Interviewer: How does a small protein hold on to a surface that mixes greasy side chains, exposed backbone and charges of both signs? That is the problem this site on a DUF4440 domain-containing protein from Actinomycetes poses for a 63-residue minibinder.

The target sequence: MTDDVAEVLQLEKRRLRALVERDMSVADRIHAADYELISPGGRTHTKDAYLADVASKRLEYLVFEPTTPIAVRESAGLIVLRYAARIRLSIGVADEVEFRAWHTDHYEKRDGEWVVVWSQATQISDPNP

The starting binder: MRKNEVLVKMFGRGKNYLFLFFDKKTKKYRAVIYNMETEYKIVKEGLTKEEMLQTRDEFLEKY

Predicted starting complex, target first:
Amino acid sequence: MTDDVAEVLQLEKRRLRALVERDMSVADRIHAADYELISPGGRTHTKDAYLADVASKRLEYLVFEPTTPIAVRESAGLIVLRYAARIRLSIGVADEVEFRAWHTDHYEKRDGEWVVVWSQATQISDPNP
Amino acid sequence: MRKNEVLVKMFGRGKNYLFLFFDKKTKKYRAVIYNMETEYKIVKEGLTKEEMLQTRDEFLEKY
Repeated sequence: MTDDVAEVLQLEKRRLRALVERDMSVADRIHAADYELISPGGRTHTKDAYLADVASKRLEYLVFEPTTPIAVRESAGLIVLRYAARIRLSIGVADEVEFRAWHTDHYEKRDGEWVVVWSQATQISDPNP
Repeated sequence: MRKNEVLVKMFGRGKNYLFLFFDKKTKKYRAVIYNMETEYKIVKEGLTKEEMLQTRDEFLEKY
């Protein structure tokens, strides 16, 4: 495991904790200015919209836990993480939902710092819906 | 989400979400349509599979 890979794995753990705990200063530092999330519903979210929703509790993570080892791919200033996660969240007054999803996270090294630039989540369906 | 439910699928279109749940005990579906901007919520319960699919299709056609 390279020093960069070890650093990014720690950043991802901190990122998930920051989202659950609404530590917005940590979240702001880890997410690139041009960060985008593709959520399981198929919508894209900019950094500013996403973190504003987290900060205001319009999107509230109650649980965001990897349930598999984090797979890593590394190339020249790019580290991609992949893991399955258990996610429980509240979206405004709609409902609490819990699901599992594959999550990919793309980190880039910018000015000596690793930041996440893309995340994408794909829902893992239960076998007998 | 209720304790015997699983999330079948969620959809996002603009400010609107659709959540589809299946209750493993009753074998019925629940649909929640939610607007994130207005916070308006519609809940349909006790749906058959056909009614759930109709709700999904109406949401996807409307939004």

Designer: It has to bury the greasy parts without stranding the polar ones. Each variant edits the best binder so far, called the reference. All the structures and binding effects here come from computation, not measurement.

Interviewer: Binder Met1 touches the target from Asp95 to Glu98, Phe21 meets target Val97, and Tyr34 lies along target Ile91 to Ala94. Do methionine 1 to isoleucine, phenylalanine 21 to isoleucine and tyrosine 34 to phenylalanine leave binding intact?

Designer: No, they impair predicted binding. No reliable bound arrangement emerges, so the three edits cannot be judged separately.

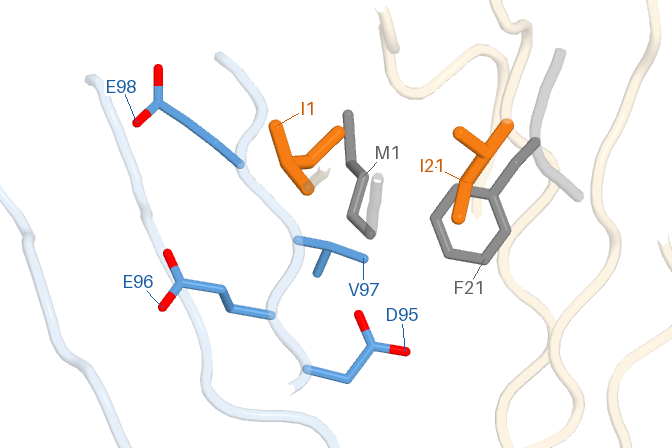
Methionine 1 to isoleucine and phenylalanine 21 to isoleucine, with old side chains gray, new ones orange, and target Asp95 to Glu98 blue. These views use one predicted model apiece and draw its polar contacts as dashes; only those that persist from model to model count as bonds in the text.

Interviewer: Binder Gly14 hydrogen-bonds through its backbone to target Arg43. In what direction, if any, would glycine 14 to aspartate move binding, together with phenylalanine 21 to serine beside target Val97?

Designer: Downward, in the prediction, and the binder's placement becomes uncertain. Losing either glycine's flexibility or the ring's packing could be responsible.

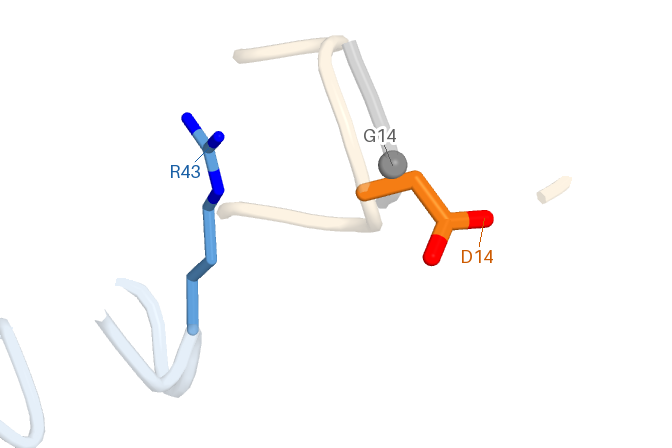
Glycine 14 to aspartate, with target Arg43.

Interviewer: Binder Met10 rests against target Pro40 and Phe99. Will methionine 10 to threonine, with phenylalanine 21 to asparagine at target Val97, let the binder engage more strongly?

Designer: No, far less strongly as modelled, with no dependable complex to inspect. Both edits put small polar groups where large greasy ones sit, probably sacrificing buried surface.

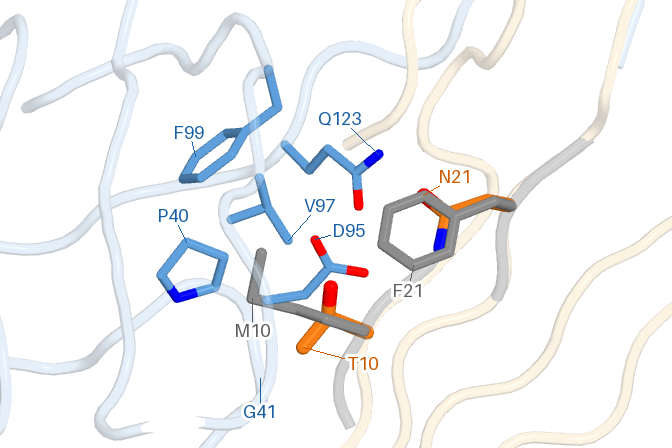
Methionine 10 to threonine and phenylalanine 21 to asparagine, overlaid on the reference pose, with target Pro40, Val97 and Phe99.

Interviewer: Binder Tyr17 touches target Arg43 and Ile91, Phe22 meets target Pro129, and Tyr34 covers the target loop around Val93. Do tyrosine 17 to valine, phenylalanine 22 to histidine and tyrosine 34 to glutamate weaken or strengthen the grip?

Designer: They greatly weaken the predicted grip. The new contacts are uncertain, but replacing three large aromatic residues plausibly removes much of the packing surface.

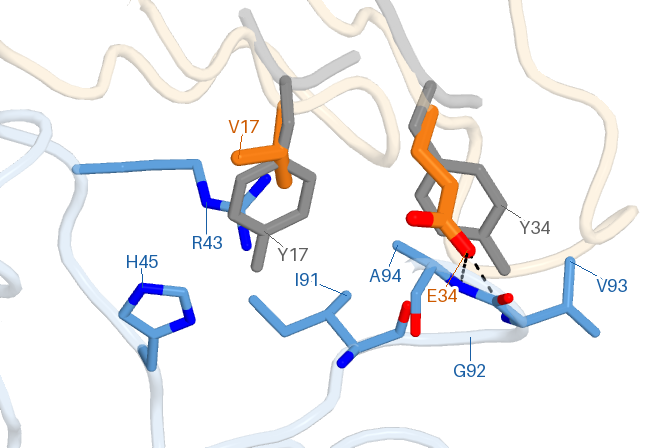
Tyrosine 34 to glutamate and tyrosine 17 to valine, with target Arg43, His45 and Ile91 to Ala94.

Interviewer: Binder Met1 pairs with target Glu96's backbone, Val6 touches target Asp126, and Lys15 grazes target Arg43. Is the interaction likely to be reinforced by methionine 1 to glutamine, valine 6 to isoleucine and lysine 15 to phenylalanine?

Designer: No, it is predicted to stay much as it is, so the start remains the reference. Gln1 preserves the backbone pairing, which may matter more than its side chain. Ile6 additionally reaches target Pro129, while Phe15 finds no lasting partner.

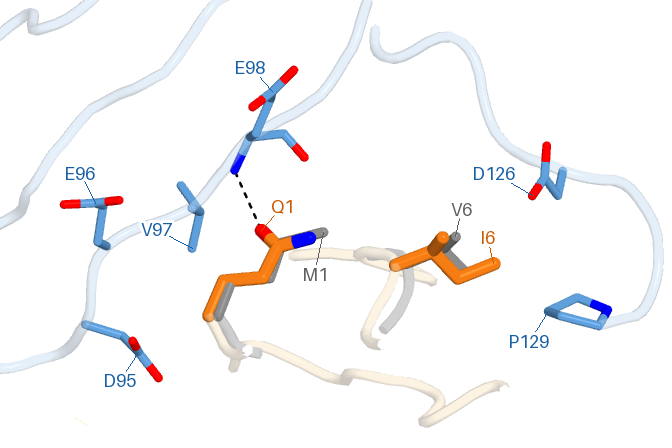
Methionine 1 to glutamine and valine 6 to isoleucine, with target Asp95 to Glu98, Asp126 and Pro129.

Interviewer: Binder Gly12 bonds backbone to backbone with target Gly41, while binder Ile33 has no regular target contact. Do glycine 12 to glutamate and isoleucine 33 to tyrosine leave binding intact?

Designer: Yes, and predicted binding improves, so both enter the reference. Glu12 keeps the backbone bond, adds hydrogen bonds to target Ser39 and His45, and forms a salt bridge with target Arg43, which binder Tyr17 releases. Tyr33 stays off the interface, making the glutamate the likelier contributor, though it is not tested alone.

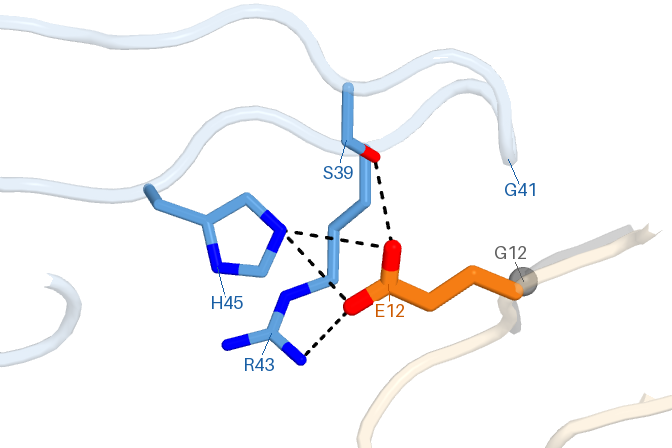
Glycine 12 to glutamate, with target Ser39, Gly41, Arg43 and His45.

Interviewer: Binder Glu12 now holds that polar cluster, and binder Arg30 forms a salt bridge with target Asp95. Which way, if any, would glutamate 12 to serine and arginine 30 to asparagine move binding?

Designer: Sharply downward, as computed, leaving no trustworthy placement. Both replacements are shorter and neutral, so two salt bridges presumably disappear together.

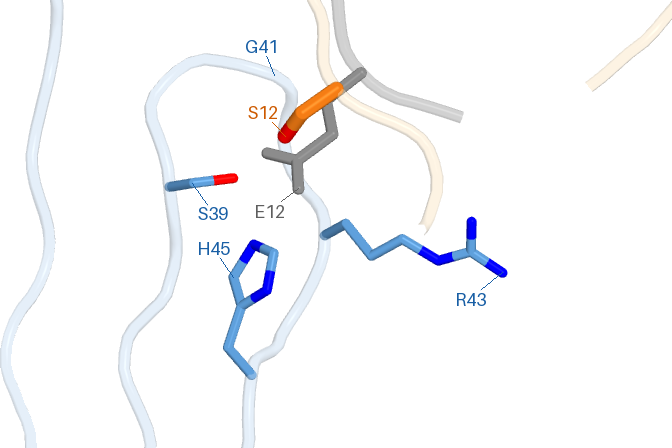
Glutamate 12 to serine, with target Ser39, Gly41, Arg43 and His45.

Interviewer: Binder Phe21 leans on target Asp95 and Val97, and binder Lys41 bonds to the backbone of target Val93 and Ala94. Will phenylalanine 21 to serine and lysine 41 to arginine give stronger engagement?

Designer: No, the predicted engagement is far weaker. Arg41 trades those hydrogen bonds for a salt bridge with target Asp95, and Ser21 loses touch with the target. Every variant replacing Phe21 suffers, which suggests the ring matters, although it never changes alone.

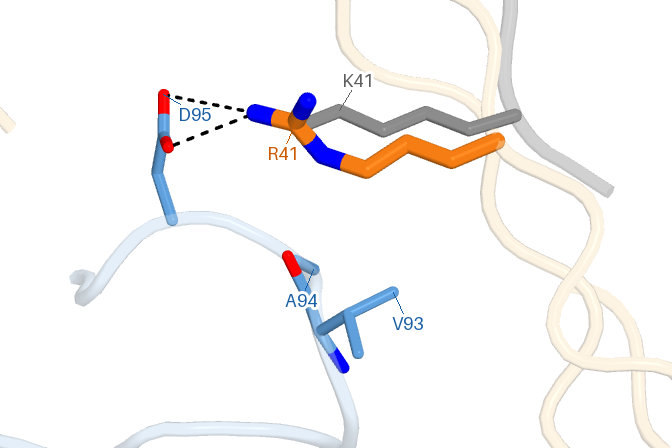
Lysine 41 to arginine, with target Val93, Ala94 and Asp95.

Interviewer: Binder Met36 lies against target Arg58. Does methionine 36 to aspartate, with glutamate 12 to asparagine at the polar cluster, weaken or strengthen the grip?

Designer: It weakens the modelled grip. Asp36 gains a salt bridge with target Arg58, but Asn12 lacks the bonds to target Ser39 and His45 and the charge pairing with Arg43. Binder Lys41 also lets go of target Ala94. The losses seem to outweigh the gain.

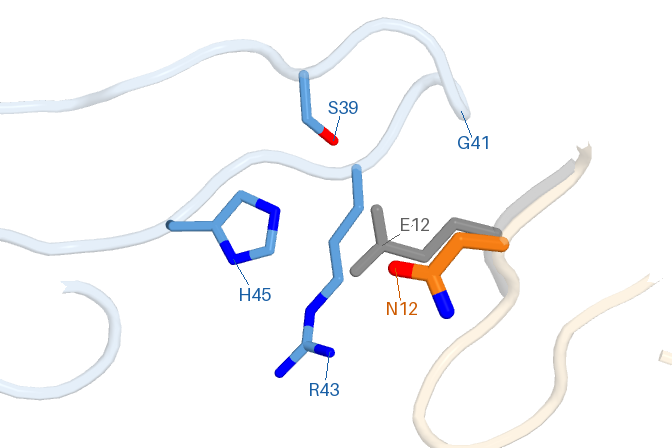
Glutamate 12 to asparagine, with target Ser39, Gly41, Arg43 and His45.

Interviewer: Neither Arg2 nor Tyr33 of the binder consistently touches the target. Are arginine 2 to glycine and tyrosine 33 to lysine likely to reinforce the interaction?

Designer: No, it is expected to stay about the same, and the reference stands. Neither replacement engages the target, which fits the idea that Tyr33 contributes little.

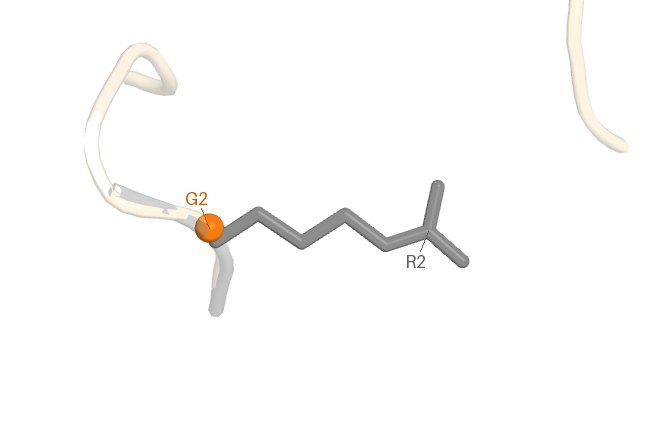
Arginine 2 to glycine, with no target residue near enough to draw.

Interviewer: Binder Phe11 brushes target Gly41, Lys15 sits near target Arg43 and Arg58, and binder Ile42 lacks a steady partner. Do phenylalanine 11 to isoleucine, lysine 15 to aspartate and isoleucine 42 to glutamate leave binding intact?

Designer: Yes, and they improve it in the prediction, so all three are carried forward. Ile11 still only brushes the target, Glu42 stays clear, and Asp15 just reaches target Arg43. Relief of repulsion between the lysine and the arginines is a plausible reason, but no variant isolates it.

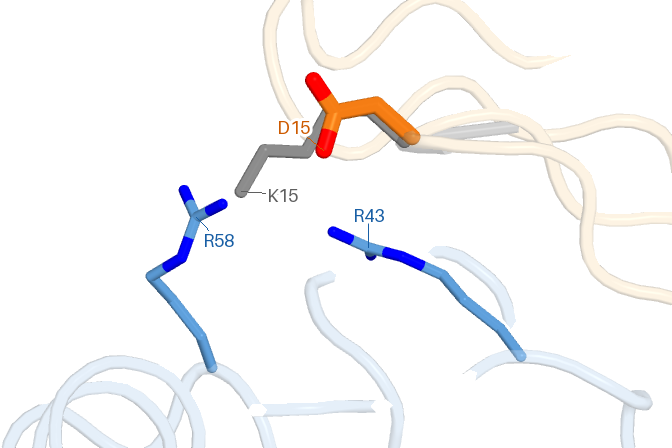
Lysine 15 to aspartate, with target Arg43 and Arg58.

Interviewer: Binder Leu7 contacts target Phe99 and Gln123, Glu12 holds the polar cluster, and Phe19 covers target Ile91 and Val97. In what direction, if any, would leucine 7 to tyrosine, glutamate 12 to methionine and phenylalanine 19 to glutamate move binding?

Designer: Steeply downward, by prediction, with no credible bound arrangement. Methionine cannot reproduce glutamate's hydrogen bonds, Glu19 would bring charge to a greasy patch, and Tyr7 may be too bulky.

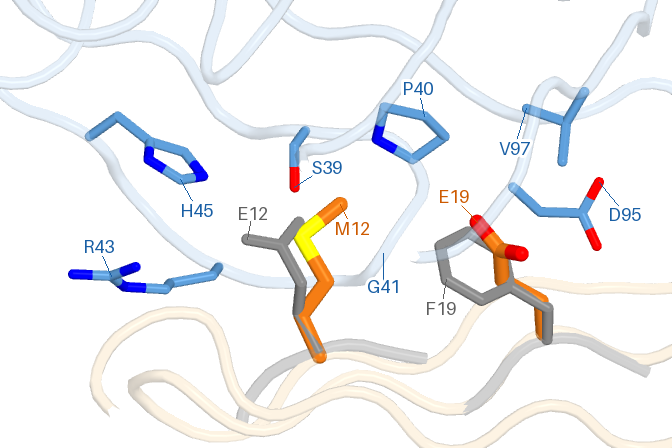
Glutamate 12 to methionine and phenylalanine 19 to glutamate, overlaid on the reference pose, with target Ser39, Arg43, His45 and Val97.

Interviewer: Binder Glu12 and Gly14 both contact target Arg43, and Met36 contacts target Arg58. Will glutamate 12 to histidine, glycine 14 to aspartate and methionine 36 to tyrosine let the binder engage more strongly?

Designer: No, far less strongly as computed. Tyr36 reaches target Lys57, Arg58 and Ser90, but His12 only skims the surface and Asp14 loses the backbone bond. Binder Arg13 also comes close to target Arg43, a like charge. Disruption around that target arginine probably dominates.

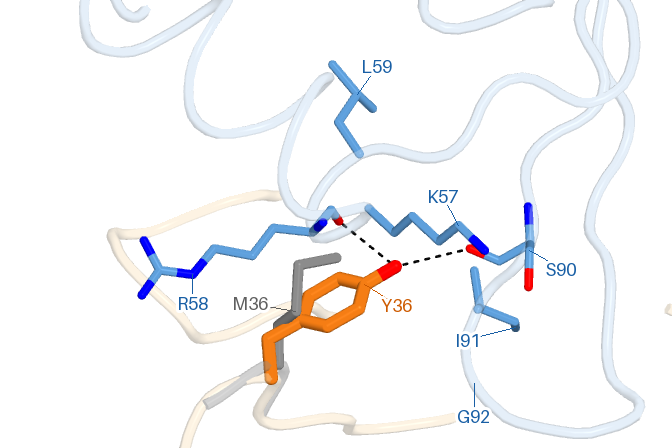
Methionine 36 to tyrosine, with the old binder overlaid on the new pose, beside target Lys57, Arg58 and Ser90.

Interviewer: In this reference, binder Lys9 grazes target Gln123, while binder Val6 and Glu61 make no lasting contact. Do valine 6 to isoleucine, lysine 9 to aspartate and glutamate 61 to leucine loosen or tighten the grip?

Designer: They loosen the predicted grip greatly. Ile6 touches target Asp126 and Asp9 still grazes Gln123, but hydrogen bonds vanish from binder Val8 to target Gln123 and from Glu12 to target His45. The edited residues' own contacts do not explain so large a drop.

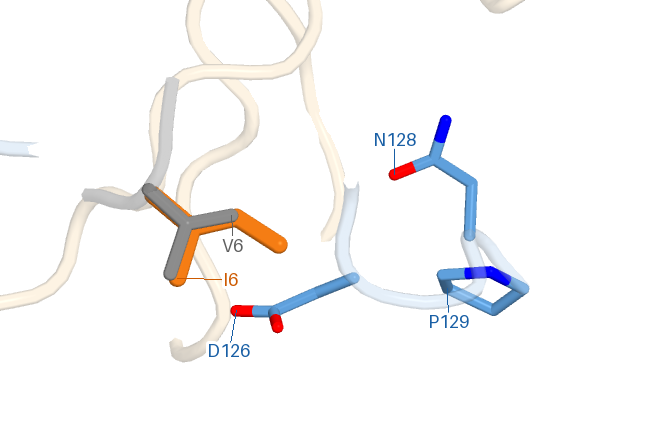
Valine 6 to isoleucine, with target Asp126, Asn128 and Pro129.

Interviewer: Take lysine 9 to aspartate beside target Gln123, methionine 36 to serine against target Arg58, and glutamine 54 to histidine off the interface. Is the interaction likely to be reinforced?

Designer: No, it is predicted to be badly undermined. Ser36 loses its hold, and the backbone bonds from binder Val8 to target Gln123 and from Glu12 to target Gly41 disappear. Both variants with Asp9 fare poorly, hinting that it unsettles the binder's first strand, though other edits accompany it.

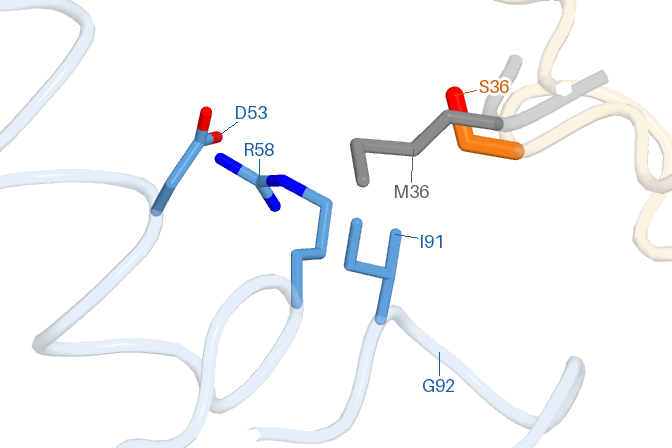
Methionine 36 to serine, with target Asp53, Arg58, Ile91 and Gly92.

Interviewer: Binder Val8 makes that backbone bond to target Gln123 and touches target Pro129. Does valine 8 to tyrosine alone leave binding intact?

Designer: Yes, predicted binding is essentially untouched, and the reference keeps valine. Tyr8 only skims target Gln123 and Ser125, so valine's contacts appear dispensable. Losing that backbone bond is therefore unlikely to explain the previous two drops by itself.

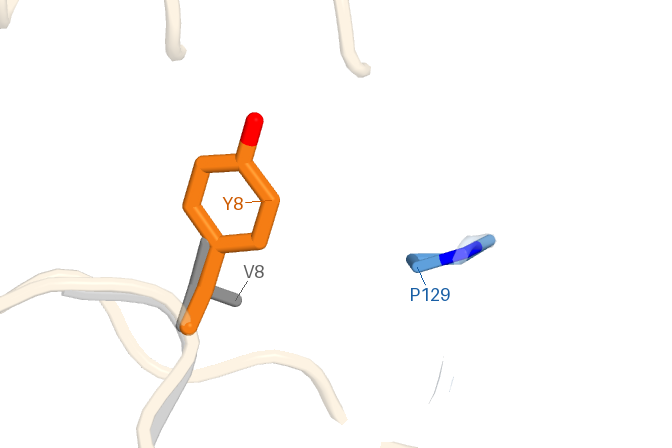
Valine 8 to tyrosine, with target Pro129.

Interviewer: Binder Tyr34 lies along target Ile91 to Ala94 and hydrogen-bonds to the backbone of Val93. In what direction, if any, would tyrosine 34 to phenylalanine alone move binding?

Designer: Upward, in the prediction, and the edit is kept. Phe34 gives up the hydrogen bond but still covers target Ile91, Val93 and Ala94. Binder Leu7, Met10 and Met36 gain packing, while Met1 and Arg30 release target Asp95 and Phe19 leaves target Ile91. Perhaps the ring seats better without a hydroxyl to satisfy. The first variant includes this edit too, so its decline probably reflects the companion edits or the different background.

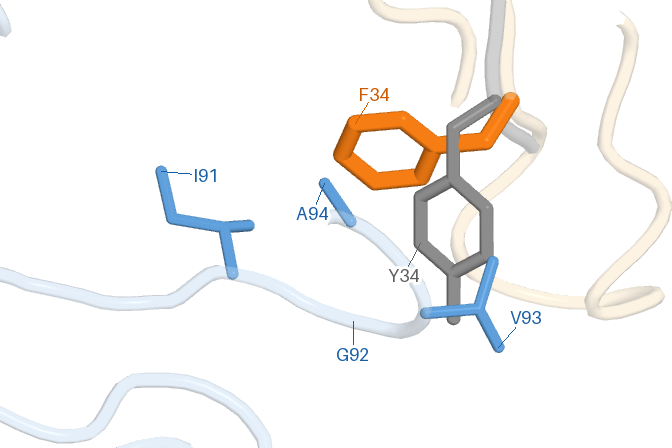
Tyrosine 34 to phenylalanine, with target Ile91, Gly92, Val93 and Ala94.

Interviewer: Which design is best overall?

Designer: This last reference, which carries Ile11, Glu12, Asp15, Tyr33, Phe34 and Glu42. It is predicted to bind far better than the start, with a confidently modelled interface.

Its sequence: MRKNEVLVKMIERGDNYLFLFFDKKTKKYRAVYFNMETEYKEVKEGLTKEEMLQTRDEFLEKY

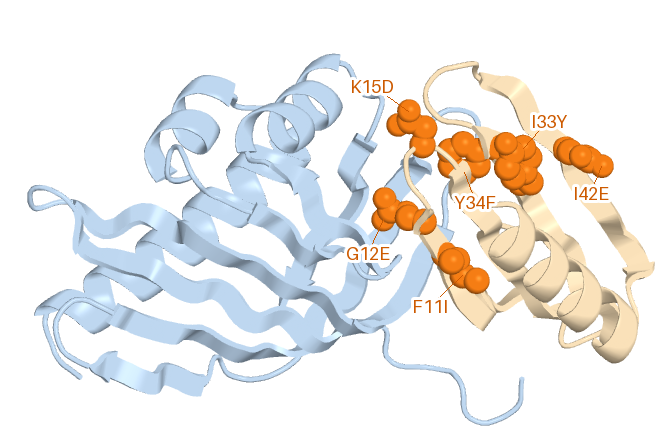
The whole final complex, with the target pale blue, the binder pale orange, and side chains that differ from the start as orange spheres.

Interviewer: So what does this target want from a binder?

Designer: The predictions favor a greasy sheet face beside a polar anchor. Binder Leu7 and Met10 cover target Phe99, Phe19 and Phe21 cover target Val97, and Phe34 and Met36 meet the region around target Ile91. At binder position 34, phenylalanine is preferred to tyrosine, the only gain traced to a single edit. The favored anchor is glutamate at binder position 12, long enough to reach target Ser39 and His45 while its backbone pairs with target Gly41.

With less certainty, since these edits come in groups, the predictions favor keeping binder Gly14 and Lys41, and avoiding aspartate at binder position 9, positive charge near target Arg43 and Arg58, and small or polar replacements on the greasy face. A new salt bridge at the edge does not appear to repay the loss of that packing or of the anchor.